Engineer: The target is a Lar family protein: MAEELKPCPFCGCSMRLESNRDWHRIVGDHSAECVFLDSETIMVPAIKYQLEIAIADWNARAVPAGHVVVPRELLERLYSSDTATALMAAAELRALLSEQE

The starting minibinder is: SNKRFFIRIVRRNAERWRRFVERLLRRARDSGRRRRRYEEALRKIQEVLDMANALEAALAAGDDVSHVSLRRLSRRNRDGRRTILNQ

The predicted pose of the binder on its target:
Amino acid sequence: MAEELKPCPFCGCSMRLESNRDWHRIVGDHSAECVFLDSETIMVPAIKYQLEIAIADWNARAVPAGHVVVPRELLERLYSSDTATALMAAAELRALLSEQE
Amino acid sequence: SNKRFFIRIVRRNAERWRRFVERLLRRARDSGRRRRRYEEALRKIQEVLDMANALEAALAAGDDVSHVSLRRLSRRNRDGRRTILNQ
Repeated sequence: MAEELKPCPFCGCSMRLESNRDWHRIVGDHSAECVFLDSETIMVPAIKYQLEIAIADWNARAVPAGHVVVPRELLERLYSSDTATALMAAAELRALLSEQE
Repeated sequence: SNKRFFIRIVRRNAERWRRFVERLLRRARDSGRRRRRYEEALRKIQEVLDMANALEAALAAGDDVSHVSLRRLSRRNRDGRRTILNQ
């Protein structure tokens, strides 16, 4: 297992991988009230890279409240010795923070 | 939001299946039953995508998207998958 699957954000059940020659499946025993009706939550053809993409799709979550996603490049520019570069990065960060409000 | 996450999962999965079925149709030399099944599956996949787009637009407009509506999308997605798998 190269990457752990996050639990279902709706019902909290654990998720697992089940694969055969033809298909990869991301499977969870969702509660009866869950929006995901089938234990086979995501099913993709067993084609190169499709599993990794499906895992990434499942694990991608909304940023928690009170947090923002900041590009690494922006943070690197904040620490630039060039004052103009750093000031522009700070303005971009300020705009990004207000966008998340 | 969790609702937006759910709709994204369904949409991306339906898009992957559409591309896969379209490729099978372009490469199929069969006529008849197999071709009709894949064409039916594409219709069902498009219904899922249309519903997902409508629900996402409702969220963007600030409308409430009910749990029942999300489960209905899930049922449509299941129907499409079963058609592809001949189940």

Analyst: Every structure and outcome here is a computed prediction, not a laboratory measurement.

Engineer: Take binder edits asparagine 2 to tryptophan and arginine 71 to valine. Which is predicted to bind more tightly, this variant or its parent, the starting design?

Analyst: The parent, by far. Asn2 hydrogen-bonds to the backbone of target Pro9, and Arg71 to that of target Ala32 and Cys34. Neither replacement keeps those bonds. Trp2 rests against target Phe10 and Val35, while Val71 only grazes the target.

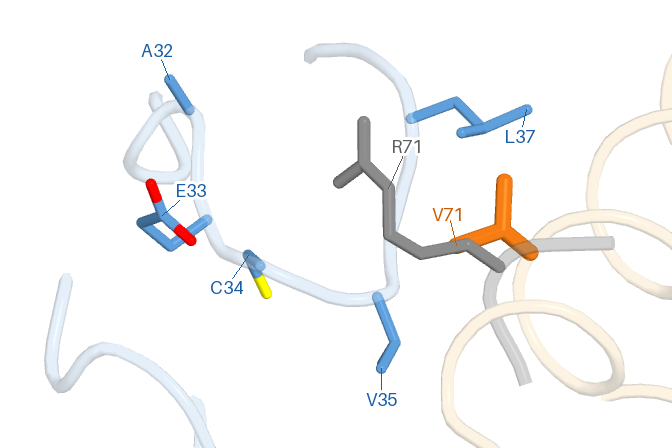
Arginine 71 to valine near target Ala32, Cys34 and Leu37, with the old side chain gray, the new one orange and target residues blue. Throughout, dashed lines are the polar contacts of just the one model drawn; some don't hold up in repeat predictions, and the text doesn't count them.

Engineer: What affinity change is expected from arginine 71 to asparagine with arginine 78 to tyrosine?

Analyst: A large decrease. Asn71 touches target Leu37 but makes no backbone bonds, probably for lack of reach. Tyr78 lies against target Asp38 without arginine's salt bridge.

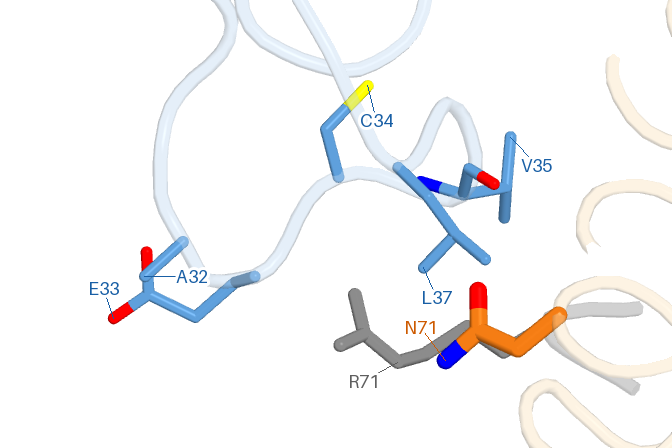
Arginine 71 to asparagine near target Ala32, Cys34 and Leu37.

Engineer: What is the predicted outcome of arginine 71 to glycine with arginine 78 to isoleucine?

Analyst: Much weaker binding. Gly71 has no side chain to offer the target loop, and nonpolar Ile78 meets target Asp38 without pairing with its charge.

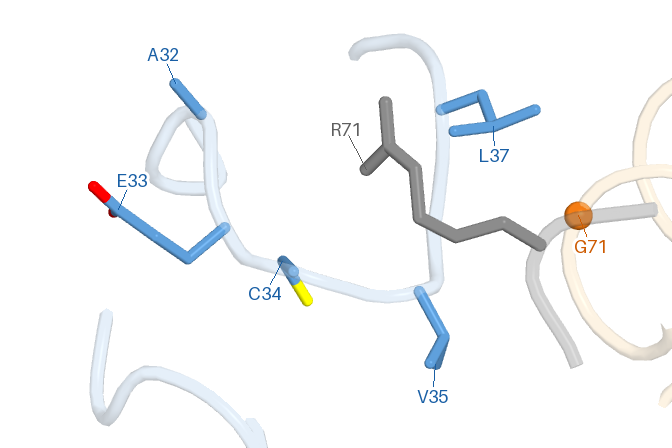
Arginine 71 to glycine near target Ala32, Cys34 and Leu37.

Engineer: True or false: phenylalanine 6 to leucine with arginine 78 to glutamate strengthens predicted binding.

Analyst: False; it weakens. Leu6 keeps phenylalanine's partners, target Phe10, Val35 and Phe36. Glu78 puts a negative charge beside target Asp38, so repulsion is a plausible cause, though the edits aren't separated.

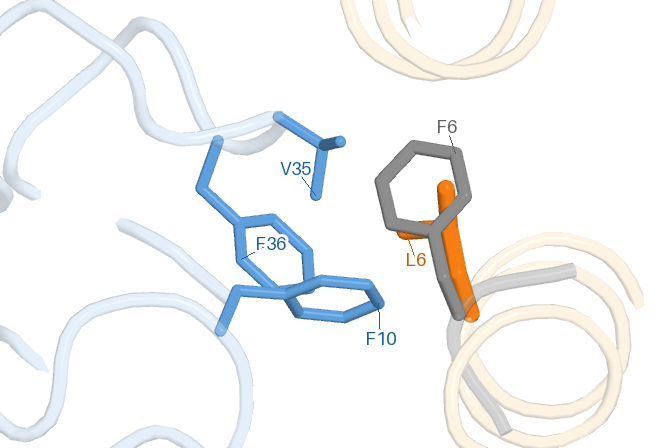
Phenylalanine 6 to leucine beside target Phe10, Val35 and Phe36.

Engineer: Arginine 8 to glutamine with arginine 71 to glutamate: predicted gain, loss or wash?

Analyst: A heavy loss, and the binder can't be placed reliably. In the parent, Arg8 bonds to the backbone of target Asp57 and Ala60. Glutamate at 71 cannot donate hydrogen bonds to backbone carbonyls as arginine can, which may contribute.

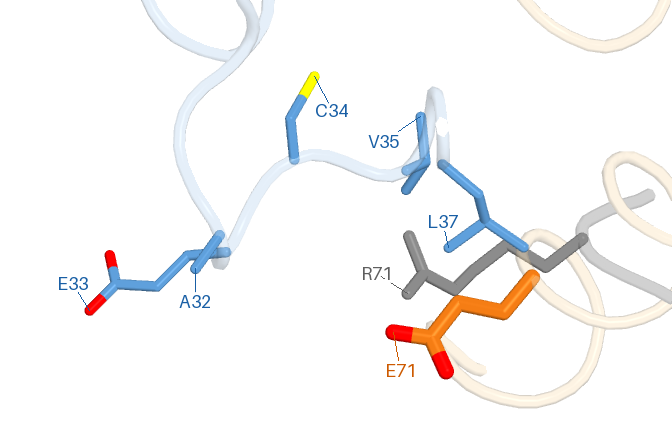
Arginine 71 to glutamate near target Ala32, Glu33 and Cys34.

Engineer: Compare phenylalanine 20 to tyrosine plus arginine 78 to asparagine with the parent. Which is modelled as tighter?

Analyst: Neither; they look equivalent. Tyr20 keeps the ring against target Pro45 and Ile47 and adds target Trp23. Asn78 hydrogen-bonds to target Asp38, while binder Arg82 takes up the salt bridge, perhaps compensating. The parent stays.

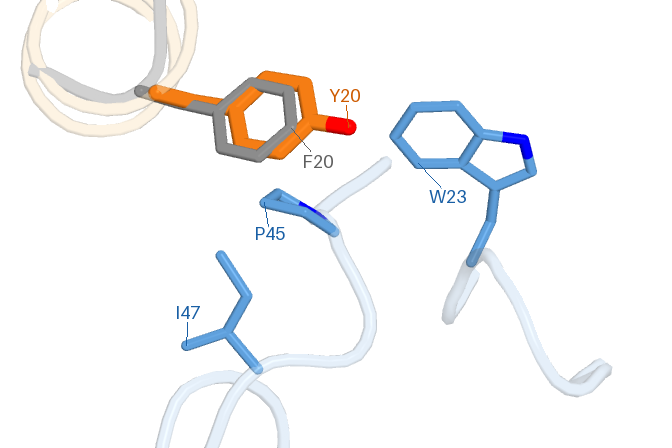
Phenylalanine 20 to tyrosine beside target Trp23, Pro45 and Ile47.

Engineer: How is affinity expected to change with phenylalanine 6 to methionine and leucine 85 to phenylalanine?

Analyst: Hardly at all. Flexible, nonpolar Met6 covers the same target patch as phenylalanine. Phe85, on the binder's third helix, keeps target Met43 but loses target Trp23. Neither edit is kept.

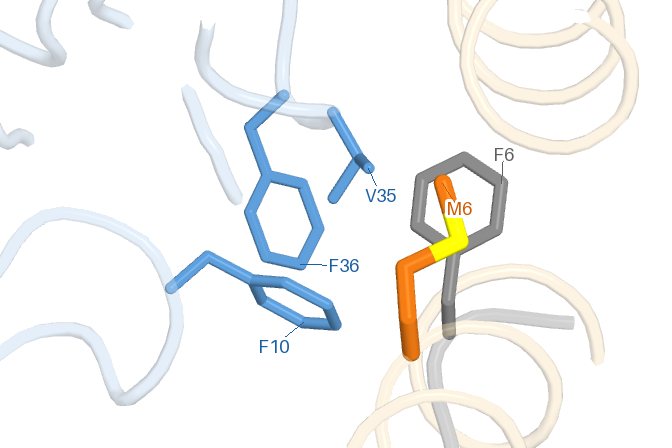
Phenylalanine 6 to methionine beside target Phe10, Val35 and Phe36.

Engineer: What outcome is predicted for asparagine 2 to proline with phenylalanine 5 to leucine?

Analyst: Greatly diminished binding. Pro2 cannot donate a hydrogen bond, and the one to target Pro9 disappears. Leu5 touches target Pro9 and Ala60 but gives up target Trp58 and Arg61, suggesting leucine is too small here.

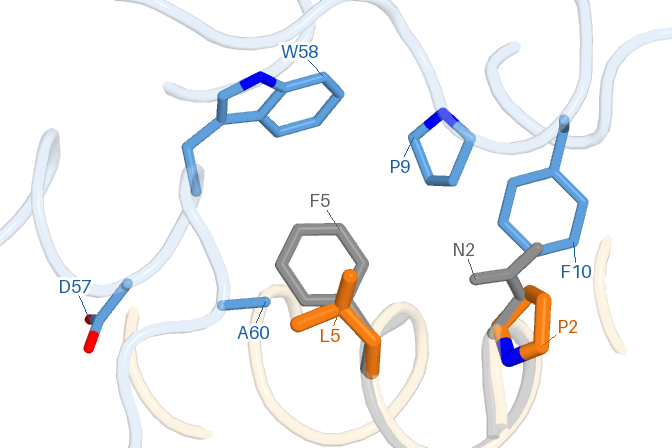
Phenylalanine 5 to leucine and asparagine 2 to proline near target Pro9, Phe10 and Trp58, with the old binder laid onto the new pose.

Engineer: True or false: isoleucine 9 to leucine with histidine 67 to tyrosine improves predicted binding.

Analyst: False; it is essentially unchanged, so the parent stays. Leu9 meets the same target residues as isoleucine: Phe36, Ile42, Asp57 and Trp58. Tyr67 trades a backbone bond with target Glu33 for contact with target Phe10.

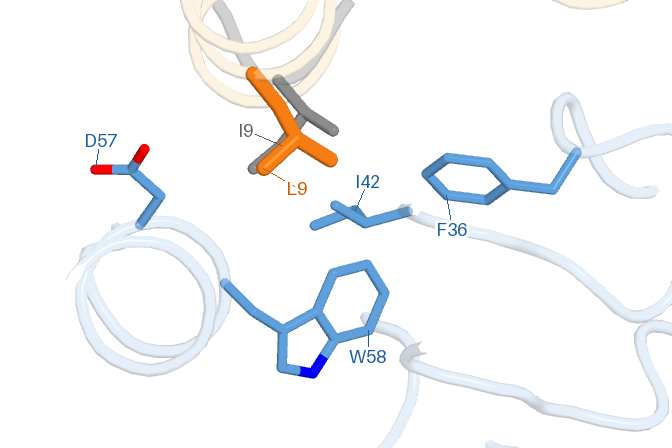
Isoleucine 9 to leucine beside target Phe36, Ile42, Asp57 and Trp58.

Engineer: Phenylalanine 5 to tryptophan with aspartate 79 to serine: a computed gain, loss or wash?

Analyst: A gain, making this the new parent. On the binder's first helix, Trp5 retains target Pro9, Trp58 and Arg61, adds target Phe10 and Phe36, and hydrogen-bonds to the target backbone around Asp57, Trp58 and Ala60. Its larger ring and NH group plausibly suit this site, although binder Ile9 loses target Phe36 and Trp58. Position 79 has no lasting contact either way, but its contribution can't be excluded.

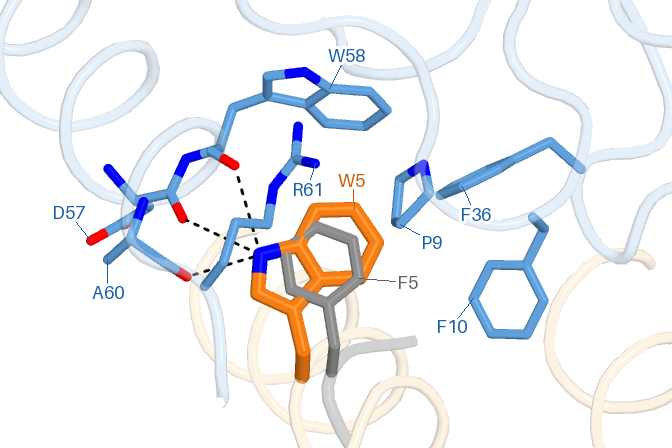
Phenylalanine 5 to tryptophan among target Pro9, Phe10, Phe36, Trp58 and Arg61.

Engineer: Which is predicted to hold tighter, that parent or a variant with arginine 71 to glutamate and arginine 75 to glycine?

Analyst: The parent, by a wide margin; the variant finds no dependable docking position. Both arginines lie against target Leu37 in the parent. Removing them together with Arg71's backbone bonds may leave the third helix poorly anchored.

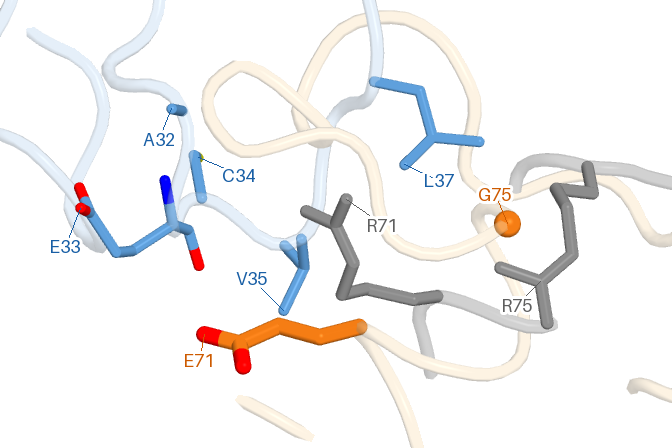
Arginine 71 to glutamate and arginine 75 to glycine near target Ala32, Cys34 and Leu37, with the variant laid onto the earlier design's pose.

Engineer: What affinity change is expected from isoleucine 9 to leucine with serine 74 to leucine?

Analyst: An increase, and both edits carry forward. Leu9 recovers target Phe36 and Trp58. Leu74 exchanges serine's backbone bond to target Val35 for nonpolar contact with target Phe36, keeping target Leu37. Leu9 brought no net gain in its earlier pairing, so the benefit might come from Leu74 or from having Trp5 nearby.

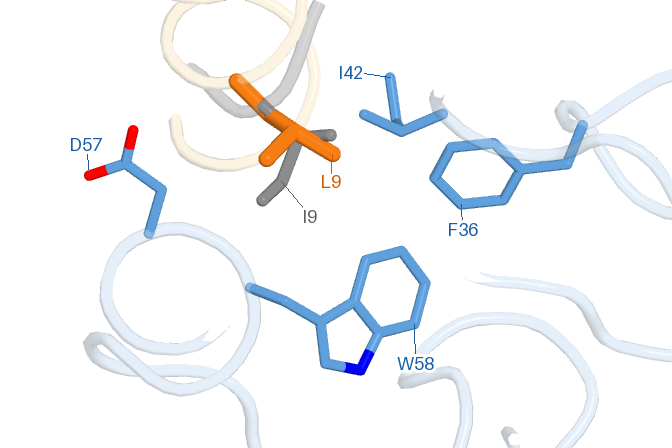
Isoleucine 9 to leucine beside target Phe36, Ile42, Asp57 and Trp58.

Engineer: What is the predicted outcome of arginine 16 to valine with alanine 58 to valine?

Analyst: Probably improved binding, so this becomes the parent. Val16 keeps target Gln50 and swaps target Ile53 for Pro45, a suitably nonpolar neighbour. Arg16's salt bridge to target Asp57 goes, but binder Arg8 forms one instead. Binder position 58, on the second helix, makes no persistent contact, and the contacts don't settle which edit helps.

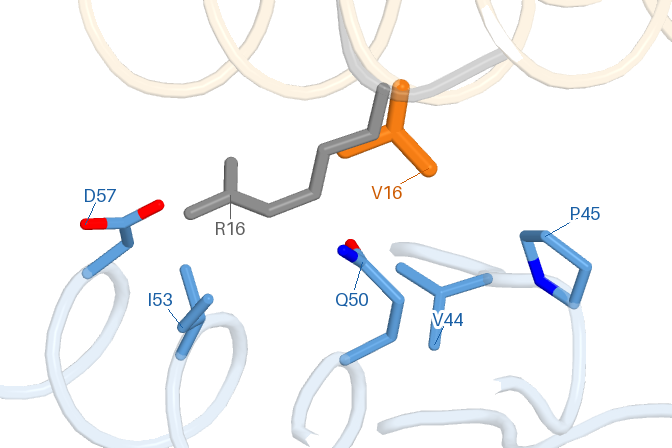
Arginine 16 to valine near target Pro45, Gln50, Ile53 and Asp57.

Engineer: True or false: tryptophan 5 to leucine with arginine 71 to glutamate tightens modelled binding.

Analyst: False; it is far weaker, with no trustworthy arrangement of the complex. The edits remove both the broad ring and Arg71, which by now also bonds to the backbone of target Glu33. Both contacting helices probably lose an anchor.

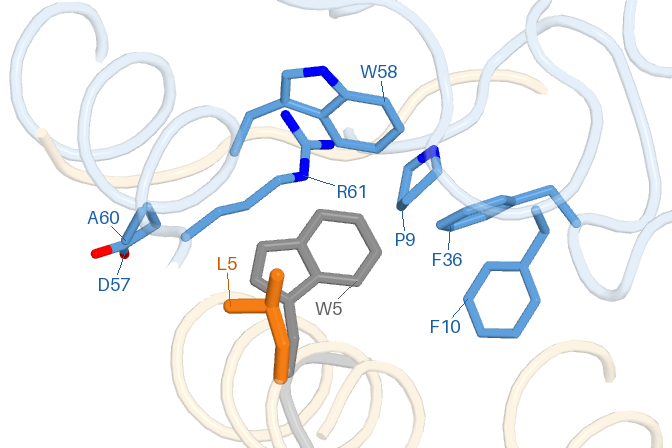
Tryptophan 5 to leucine near target Pro9, Phe36 and Trp58, with the variant laid onto the earlier design's pose.

Engineer: Tryptophan 17 to tyrosine with arginine 71 to glutamate: expected gain, loss or wash?

Analyst: A large loss. Tyr17 preserves the backbone bond to Met43 on the target's strand but lets go of target Val44 and Pro45. Glu71 touches only target Leu37, with no backbone bonds.

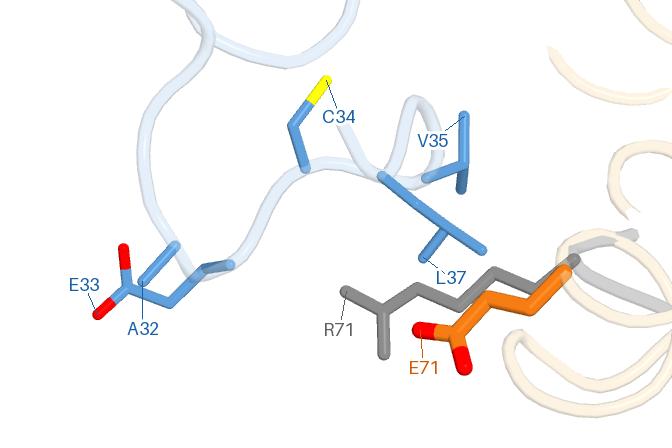
Arginine 71 to glutamate near target Ala32, Glu33, Cys34 and Leu37.

Engineer: Compare tryptophan 17 to phenylalanine plus arginine 71 to glutamate with the parent. Which has the stronger predicted binding?

Analyst: The parent, by a long way. Phe17 has no side-chain donor for target Met43 and retains only target Pro45. Glu71 again lacks the backbone bonds, and the binder shifts position. Since both variants at 17 carry Glu71, the cost of replacing Trp17 alone is unknown.

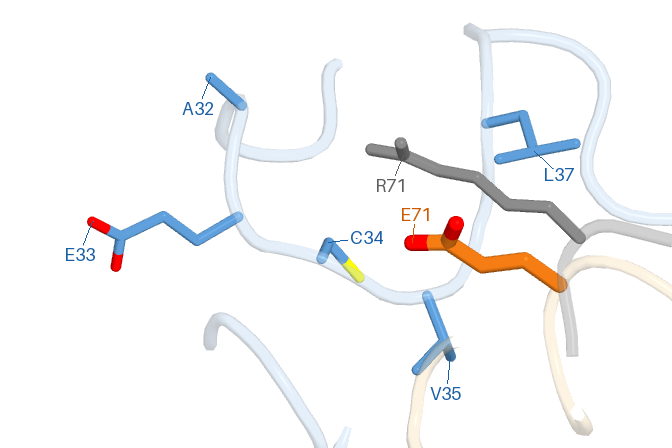
Arginine 71 to glutamate near target Ala32, Cys34, Val35 and Leu37.

Engineer: Which design is best overall?

Analyst: The one carrying Trp5, Leu9, Val16, Val58, Leu74 and Ser79. It has a confidently modelled interface and is predicted to bind far better than the start.

Its sequence is: SNKRWFIRLVRRNAEVWRRFVERLLRRARDSGRRRRRYEEALRKIQEVLDMANALEAVLAAGDDVSHVSLRRLLRRNRSGRRTILNQ

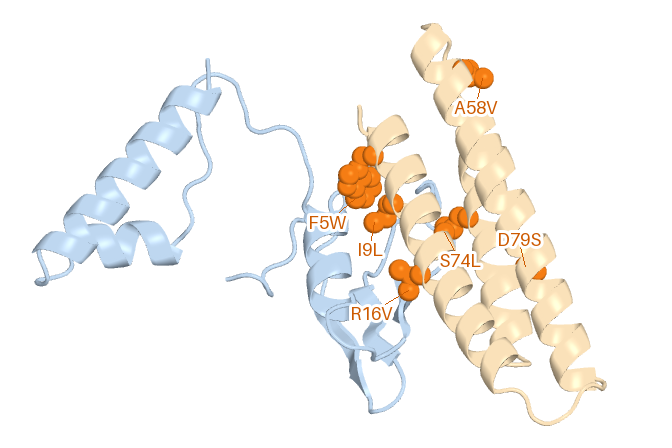
The final complex, with the target pale blue, the binder pale orange and side chains differing from the start as orange spheres.

Engineer: What does this target want from a binder?

Analyst: The predictions favor a large aromatic at binder position 5, with tryptophan spanning target Pro9, Phe36 and Trp58. Nonpolar side chains at 6, 9 and 74 gather around target Phe36, while Val16, Trp17 and Phe20 cover target Pro45.

They also favor Arg71 against the backbone of target Ala32 to Cys34: every variant replacing it fares far worse, though always with a second edit. Binder Asn2, Asn13 and Trp17 supply further backbone bonds. Arginines at 8 and 12 pair with target Asp57, and those at 78 and 81 with target Asp38 and Glu40.

Positions 6 and 20 appear to tolerate similar side chains, and 78 a neutral polar one. The predictions argue against replacing Arg71, shrinking position 5, putting tryptophan or proline at 2, or placing a negative charge beside target Asp38.